Mutating a nanobody against a YkgJ family cysteine cluster protein

The target was a YkgJ family cysteine cluster protein from Nitrospirota.

Target sequence: MKGQDEKAVDAMKDGVVVRPVNSVYRRDSAFSYACHACSRCCHDKVIRLNPYEVDRLAMNRGITTTEFLSRYTESNGTSLRRVEEGACVFLSRQGCGVHEDRPLVCRLYPLGRRVTAEGEETFHELTPHPRTEGEYGRGGTVQDFLTTQGAQPFIEAVDRYVELVGSMAVKLHSVAANDHDLLAEVKQATEGVDQRHDAILRDWTDMDSVLTQYCLERGMTVPDDVTERMPLHIRAVTERLDKL

Starting nanobody, numbered sequentially along the chain: DVQLVESGGGSVQAGGSLRLSCAASGKLSSIYVMGWFRQAPGKEREGVAAGLTLFDREYYADSVKGRFTVSLDNAENTVYLQMNSLKPEDTALYYCAAGLTTLRRFRNPDSIDYWGQGTQVTVSS

Predicted structure:
Amino acid sequence: MKGQDEKAVDAMKDGVVVRPVNSVYRRDSAFSYACHACSRCCHDKVIRLNPYEVDRLAMNRGITTTEFLSRYTESNGTSLRRVEEGACVFLSRQGCGVHEDRPLVCRLYPLGRRVTAEGEETFHELTPHPRTEGEYGRGGTVQDFLTTQGAQPFIEAVDRYVELVGSMAVKLHSVAANDHDLLAEVKQATEGVDQRHDAILRDWTDMDSVLTQYCLERGMTVPDDVTERMPLHIRAVTERLDKL
Amino acid sequence: DVQLVESGGGSVQAGGSLRLSCAASGKLSSIYVMGWFRQAPGKEREGVAAGLTLFDREYYADSVKGRFTVSLDNAENTVYLQMNSLKPEDTALYYCAAGLTTLRRFRNPDSIDYWGQGTQVTVSS
Repeated sequence: MKGQDEKAVDAMKDGVVVRPVNSVYRRDSAFSYACHACSRCCHDKVIRLNPYEVDRLAMNRGITTTEFLSRYTESNGTSLRRVEEGACVFLSRQGCGVHEDRPLVCRLYPLGRRVTAEGEETFHELTPHPRTEGEYGRGGTVQDFLTTQGAQPFIEAVDRYVELVGSMAVKLHSVAANDHDLLAEVKQATEGVDQRHDAILRDWTDMDSVLTQYCLERGMTVPDDVTERMPLHIRAVTERLDKL
Repeated sequence: DVQLVESGGGSVQAGGSLRLSCAASGKLSSIYVMGWFRQAPGKEREGVAAGLTLFDREYYADSVKGRFTVSLDNAENTVYLQMNSLKPEDTALYYCAAGLTTLRRFRNPDSIDYWGQGTQVTVSS
């Protein structure tokens, strides 16, 4: 037994239950879950999207990532749009209309995935919706569940984009600090540096926009396959970042 | 160009709970991390908890793990700190903090671009 499988204090305040730490799972922890397609997990959730998830969903809908971001997201392109009563924009009477390409959080339900700043991965049970019809058990491992849900490519994608955004943050912070500390002459020569940062990395989450520009500049064909598109997107953004 | 407005501080007995809120406005593209620092009298400002604005990733100081929960609401551009099982040593001025940084770097106040004015939390025995 490695790590800390300690019980969290169950805190009750005004009818709100805080999940205990003893719900902490790892990939080898016993766990199973059978979804009975009740669709109750598709309400009242903020579903954040990374560019890989946007790409999968856009392809599912037969549109560009540019059009997808405009039509199906909210919060400045960061989350799936919610419609009346907090329902996911893709929820239909037949269930999730994009099930094959659903985001990671939808694949993980009823688990949430946590990764510490040091890279330690754990899972925890989310509070179930009232009348959730799925069956919980210990008939496998968390790893078995992730495999069944096709979660691994989405886990890899989110981890790579967390690293990329971290690199962006560090680089942008460094450039801003240097401009602040440099002579007025240098700052004048970089007039609109704040606007330049926005322009260079503007729409970086729009994979079609980024890849089209990148491939045109290099005489390359934009890939059609999501498995080729994401690594190329990360490379393209990294190269933009290096030019700052 | 980013303003952070805090609320929710106050006084509570040991074992009690408080919830802090911080709403961000202005140029939100300038922040990738939002969270909380605290400064007890005579002590250095220390990181408490933070989250990424674009991902479900969180950091907690060891002293608050299991008791405090950070959450972000991107629709309202607001970070919350739910503080349960409060102890007298949690007494401090709590600052909302945000910037172009990472969860690993968040512990260092020099990595923070924007600060709130601070809200006092007092926990009495």

All structures and binding changes here were computational predictions, not measurements.

The first design, R105W/S111F, pushed predicted binding downward from the starting nanobody, which remained the baseline. In the binder's CDR3, Arg105 had rested against target Val170, while Ser111 had no steady partner. With two bulky aromatics there, the binder could not be placed reliably, so no new contacts were available to explain the loss.

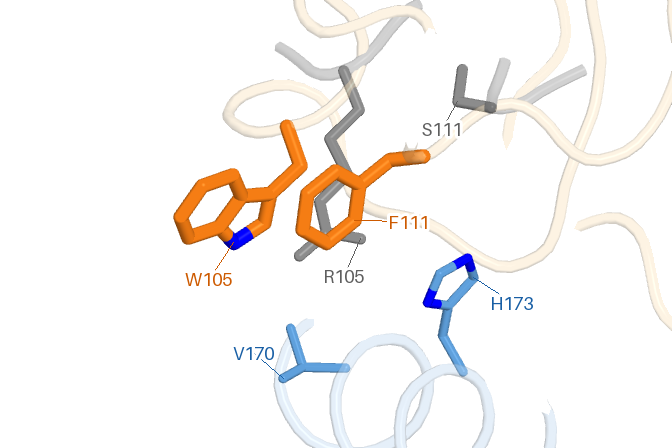
R105W/S111F, with old side chains in gray, new ones in orange, and target Val170 and His173 in blue. In every panel, a dashed line is a polar contact in that particular model; a bond that most other predictions lack is treated as absent in the text.

L100F/S111I, applied to the same baseline, yielded a far looser predicted binder. CDR3 Leu100 had nestled among Ala169, Leu172 and His173 on a target helix, and the variant had no dependable binding geometry. A rigid phenyl ring may have fitted that patch poorly, although Ser111 had also been replaced in both designs so far.

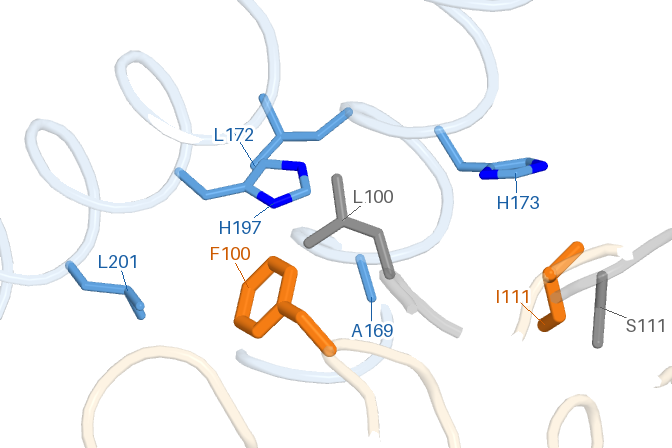
L100F/S111I, shown with target Ala169, Leu172 and His173.

Against the baseline, F55M/D110S was computed to bind far better, and both mutations were carried forward. CDR2 Phe55 had lain against target Val158, Tyr161, Val162 and Val165. Met55 kept the last three, reached target Asn50 and Trp204, and made a backbone hydrogen bond to target Arg48. The binder shifted, and its Tyr32 gained packing and a hydrogen bond with target His197, while its Asp56 lost a salt bridge to Arg48 and its Asp113 a hydrogen bond to target His173. Flexible methionine plausibly followed this hydrophobic surface better than a ring. Binder position 110 made no steady contact before or after, but its contribution was not isolated.

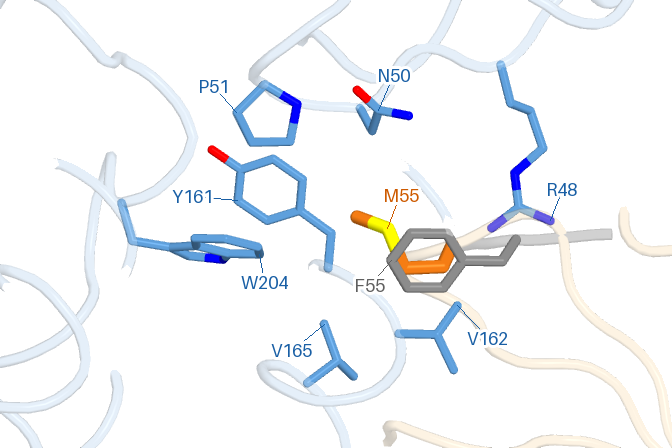
F55M among target Arg48, Asn50, Tyr161, Val162, Val165 and Trp204.

When it came to K27R/R57F, predicted binding got better, and this design became the baseline. CDR2 Arg57 had formed a salt bridge with target Asp159, but sat near the positive target Arg113 and against target Val115 and Val162. Phe57 kept both valines and added target Val158, suggesting that the site preferred a nonpolar group even at the cost of an ion pair. In CDR1, Lys27 had paired with target Asp198, whereas Arg27 paired with target Glu191 and Asp194. Binder Asp56 also regained its bridge to target Arg48, though binder Thr53 lost a backbone hydrogen bond there. Either mutation could have supplied the gain.

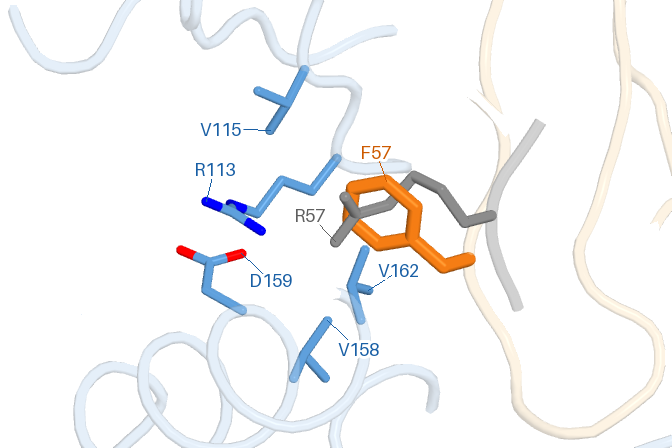
R57F beside target Arg113, Val115, Val158, Asp159 and Val162.

In models of the complex, the F57D/L100A variant bound far less favorably than the baseline. Binder Phe57 had covered three target valines, and binder Leu100 the helical patch around target Leu172. No trustworthy arrangement emerged for the variant. Aspartate would bring a charge among the valines and near target Asp159, and alanine would remove most of leucine's nonpolar surface, so both were plausible causes.

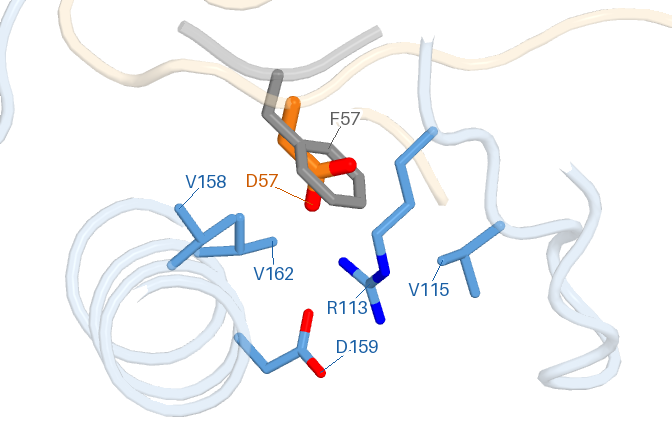
F57D, laid onto the earlier design's pose, with target Val115, Val158, Asp159 and Val162.

Y32N/Y59R pushed predicted binding sharply downward. CDR1 Tyr32 had contacted target Val165, Met168, Ala169 and Leu172 and hydrogen bonded to target His197, whereas Asn32 only grazed Val165 and Ala169. CDR2 Tyr59 had leaned on target Ala117, and Arg59 merely brushed that stretch. Binder Asp62 also came near the like charge of target Glu118. Losing a ring that spanned two helices seemed the likeliest cost, though it was not tested alone.

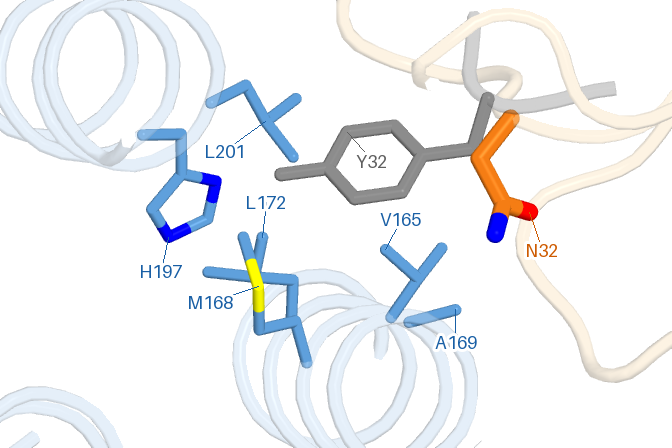
Y32N with target Val165, Met168, Ala169, Leu172 and His197.

Applying L52I/Y59H to the baseline yielded a much looser binder in the prediction. CDR2 Leu52 had touched target Val162 and Val165 and made a backbone hydrogen bond to target Arg48. Isoleucine is similarly hydrophobic but branches nearer the backbone, which might have disturbed the loop, while histidine changed the ring facing target Ala117. The variant's placement was too uncertain for contacts to settle the matter.

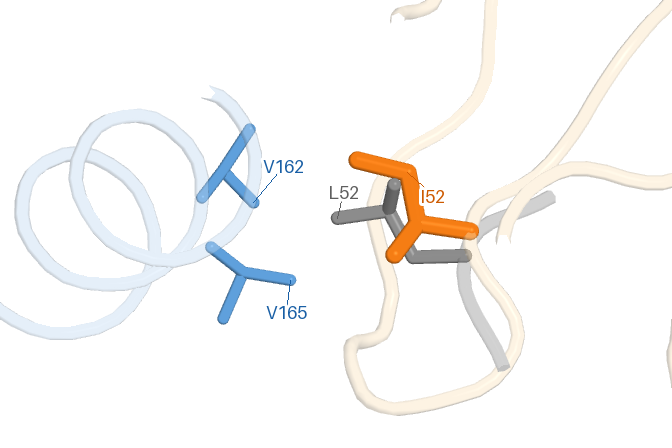
L52I beside target Val162 and Val165.

Compared with the baseline, L52D/L54M was predicted to bind far worse. Binder Leu52 and Leu54 had shared target Val165, with Leu54 also meeting target Trp204, and the variant gave no convincing complex. Burying a carboxylate against valines was probably costly, although methionine at position 54 may have contributed.

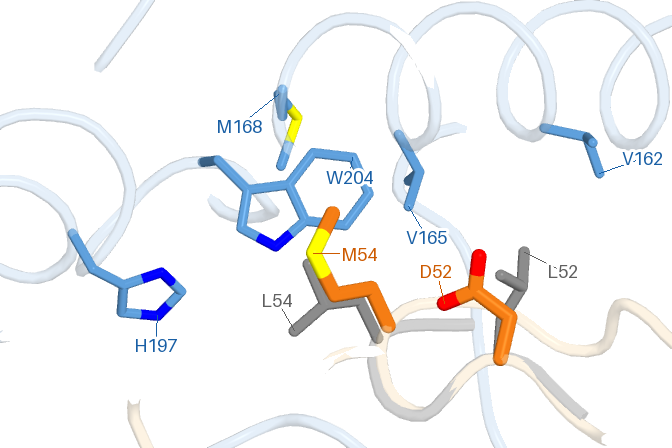
L52D/L54M, laid onto the earlier design's pose, with target Val162, Val165 and Trp204.

As for S29N/Y59T, modelled binding improved, and the pair joined the baseline. CDR1 Ser29 had hydrogen bonded to target Asp194. Asn29 lay against Asp194 and target His197 and hydrogen bonded to target Asp198, so the longer amide apparently engaged more of this polar helix. Binder Thr59 gave up tyrosine's contact with target Ala117 and only skimmed target Val115. The credit could not be divided, but the ring at position 59 was evidently dispensable here.

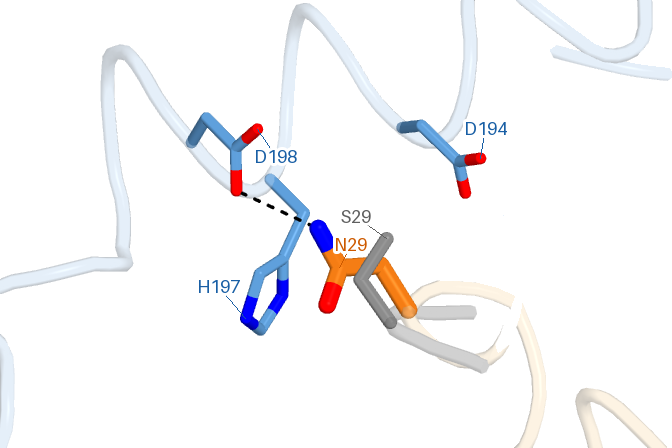
S29N beside target Asp194, His197 and Asp198.

In the computed complex, the M55W/R107P variant bound far less favorably than the new baseline. Binder Met55 had fitted between target Asn50 and the helix bearing Tyr161, and CDR3 Arg107 had touched target Ala117. The variant could not be positioned with confidence. Tryptophan may have been too large for the methionine site, and proline may have restricted the CDR3 backbone.

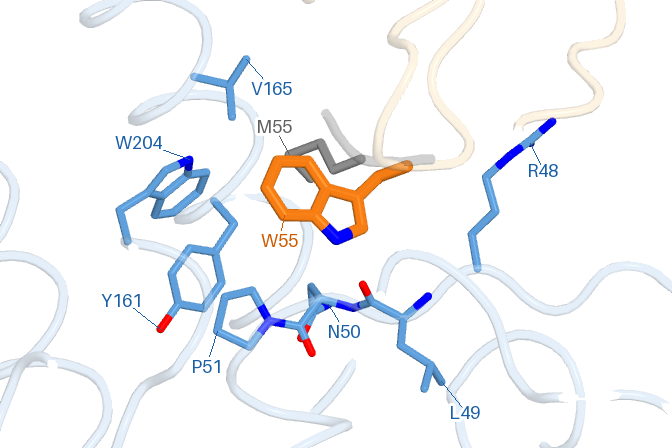
M55W among target Arg48, Asn50, Tyr161, Val165 and Trp204.

S30Y/L54T drove expected binding steeply downward. CDR1 Ser30 had made a backbone hydrogen bond to target Asp194, whereas Tyr30 met target Val186. Binder Thr54 lost leucine's contact with target Trp204 and scarcely reached target Leu49 and Val165, and binder Tyr32 lost its hydrogen bond to target His197. The shorter, more polar threonine probably left a hydrophobic site underfilled, though tyrosine could also have unsettled CDR1.

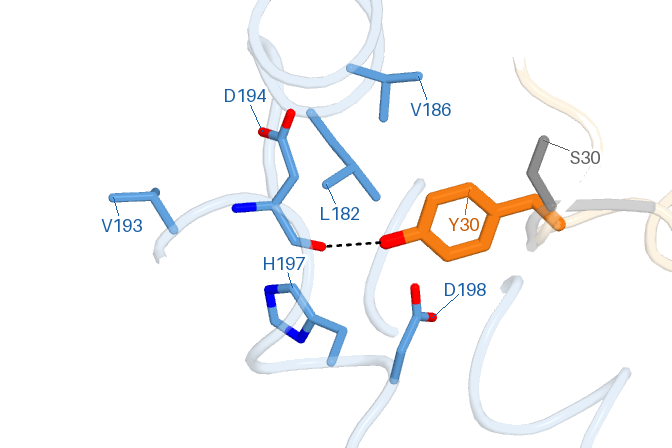
S30Y with target Val186, Val193, Asp194 and His197.

L54R/D56L, introduced into the baseline, yielded a far weaker predicted binder. Binder Leu54 had sat against target Val165 and Trp204, while binder Asp56 had paired with target Arg48. No reliable complex was obtained, but the chemistry suggested two mismatches: a charge facing a nonpolar patch, and a hydrocarbon in place of a salt bridge partner.

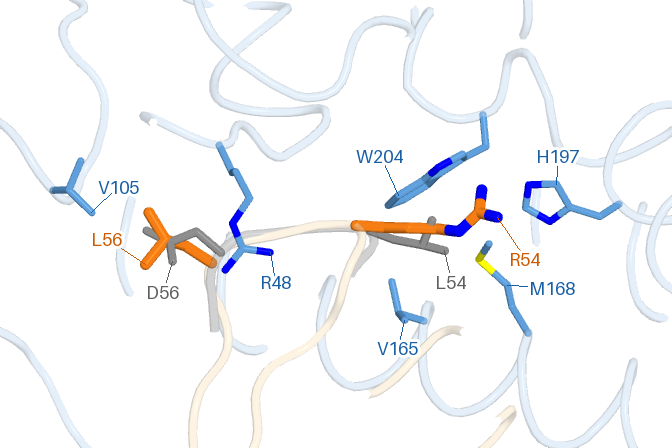
L54R/D56L, laid onto the earlier design's pose, with target Arg48, Val165 and Trp204.

Set against the baseline, L54R/M55W came out far worse in predicted binding. Binder Leu54 and Met55 had together covered the surface around target Val165, and where their replacements would sit remained unclear. Each mutation had already appeared in another poor pair, which supported, without proving, the idea that charge at 54 and bulk at 55 were unwelcome.

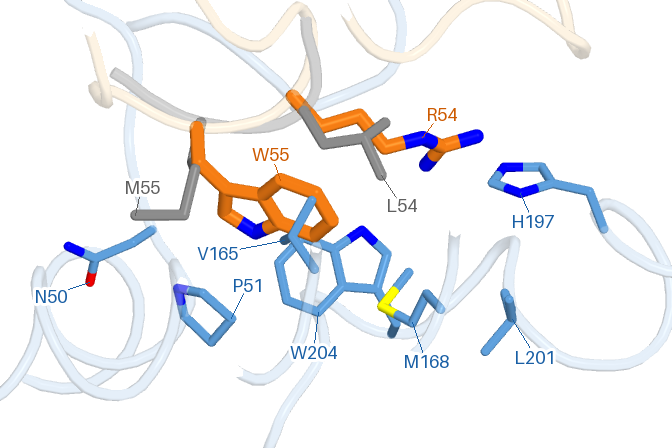
L54R/M55W, laid onto the earlier design's pose, with target Asn50, Val165, Met168 and Trp204.

When modelled with the target, the S30F/R105N variant bound about as favorably as the baseline and was not kept. Binder Phe30 exchanged the backbone hydrogen bond to target Asp194 for packing against target Val186, Val193 and His197, while binder Arg27 lost its bridge to target Glu191. Binder Arg105 had by now only grazed target Val170, and Asn105 had no steady partner. Gains and losses may have cancelled. Tolerance of a ring at position 30 also pointed toward L54T as the larger problem in S30Y/L54T.

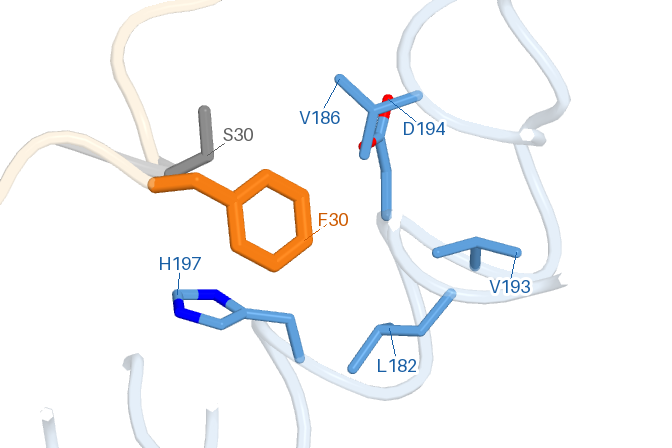
S30F with target Val186, Val193, Asp194 and His197.

The best design overall carried K27R/S29N/F55M/R57F/Y59T/D110S. It had a confidently modelled interface and was predicted to bind far better than the starting nanobody.

Final sequence: DVQLVESGGGSVQAGGSLRLSCAASGRLNSIYVMGWFRQAPGKEREGVAAGLTLMDFETYADSVKGRFTVSLDNAENTVYLQMNSLKPEDTALYYCAAGLTTLRRFRNPSSIDYWGQGTQVTVSS

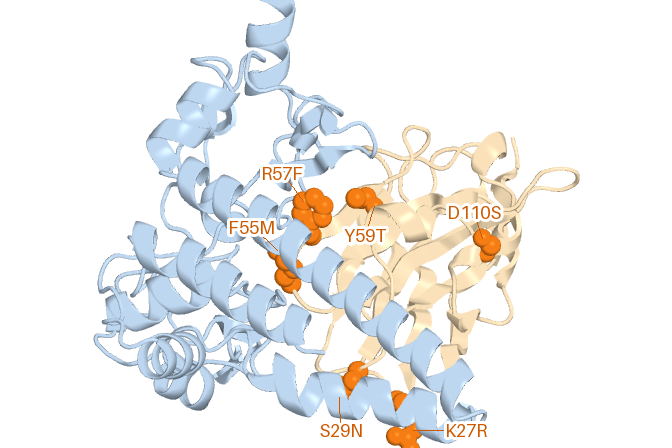
The whole final complex, with the target in pale blue, the binder in pale orange and the side chains that differ from the start as orange spheres.

The predictions favored a binder that covered the target's hydrophobic helix face, from Val158 to Leu172, with nonpolar side chains of suitable shape. In CDR2 these were leucines at 52 and 54, flexible methionine at 55 and phenylalanine at 57. CDR3 supplied Leu100, and CDR1 supplied Tyr32, whose hydrogen bond reached target His197. Around this core, the favored design used complementary polar groups: binder Arg27 and Asn29 facing target Glu191, Asp194 and Asp198, and binder Asp56 facing target Arg48. Binder positions 30, 59, 105 and 110 each accepted at least one replacement.

Because the mutations came in pairs, the warnings remained inferences. The predictions disfavored designs that put charge at binder positions 52, 54 or 57, shortened the side chains at 32, 54 or 100, or placed tryptophan at 55 or phenylalanine at 100. Even isoleucine at 52 appeared in a much poorer design, so preserving hydrophobicity alone could not be assumed safe.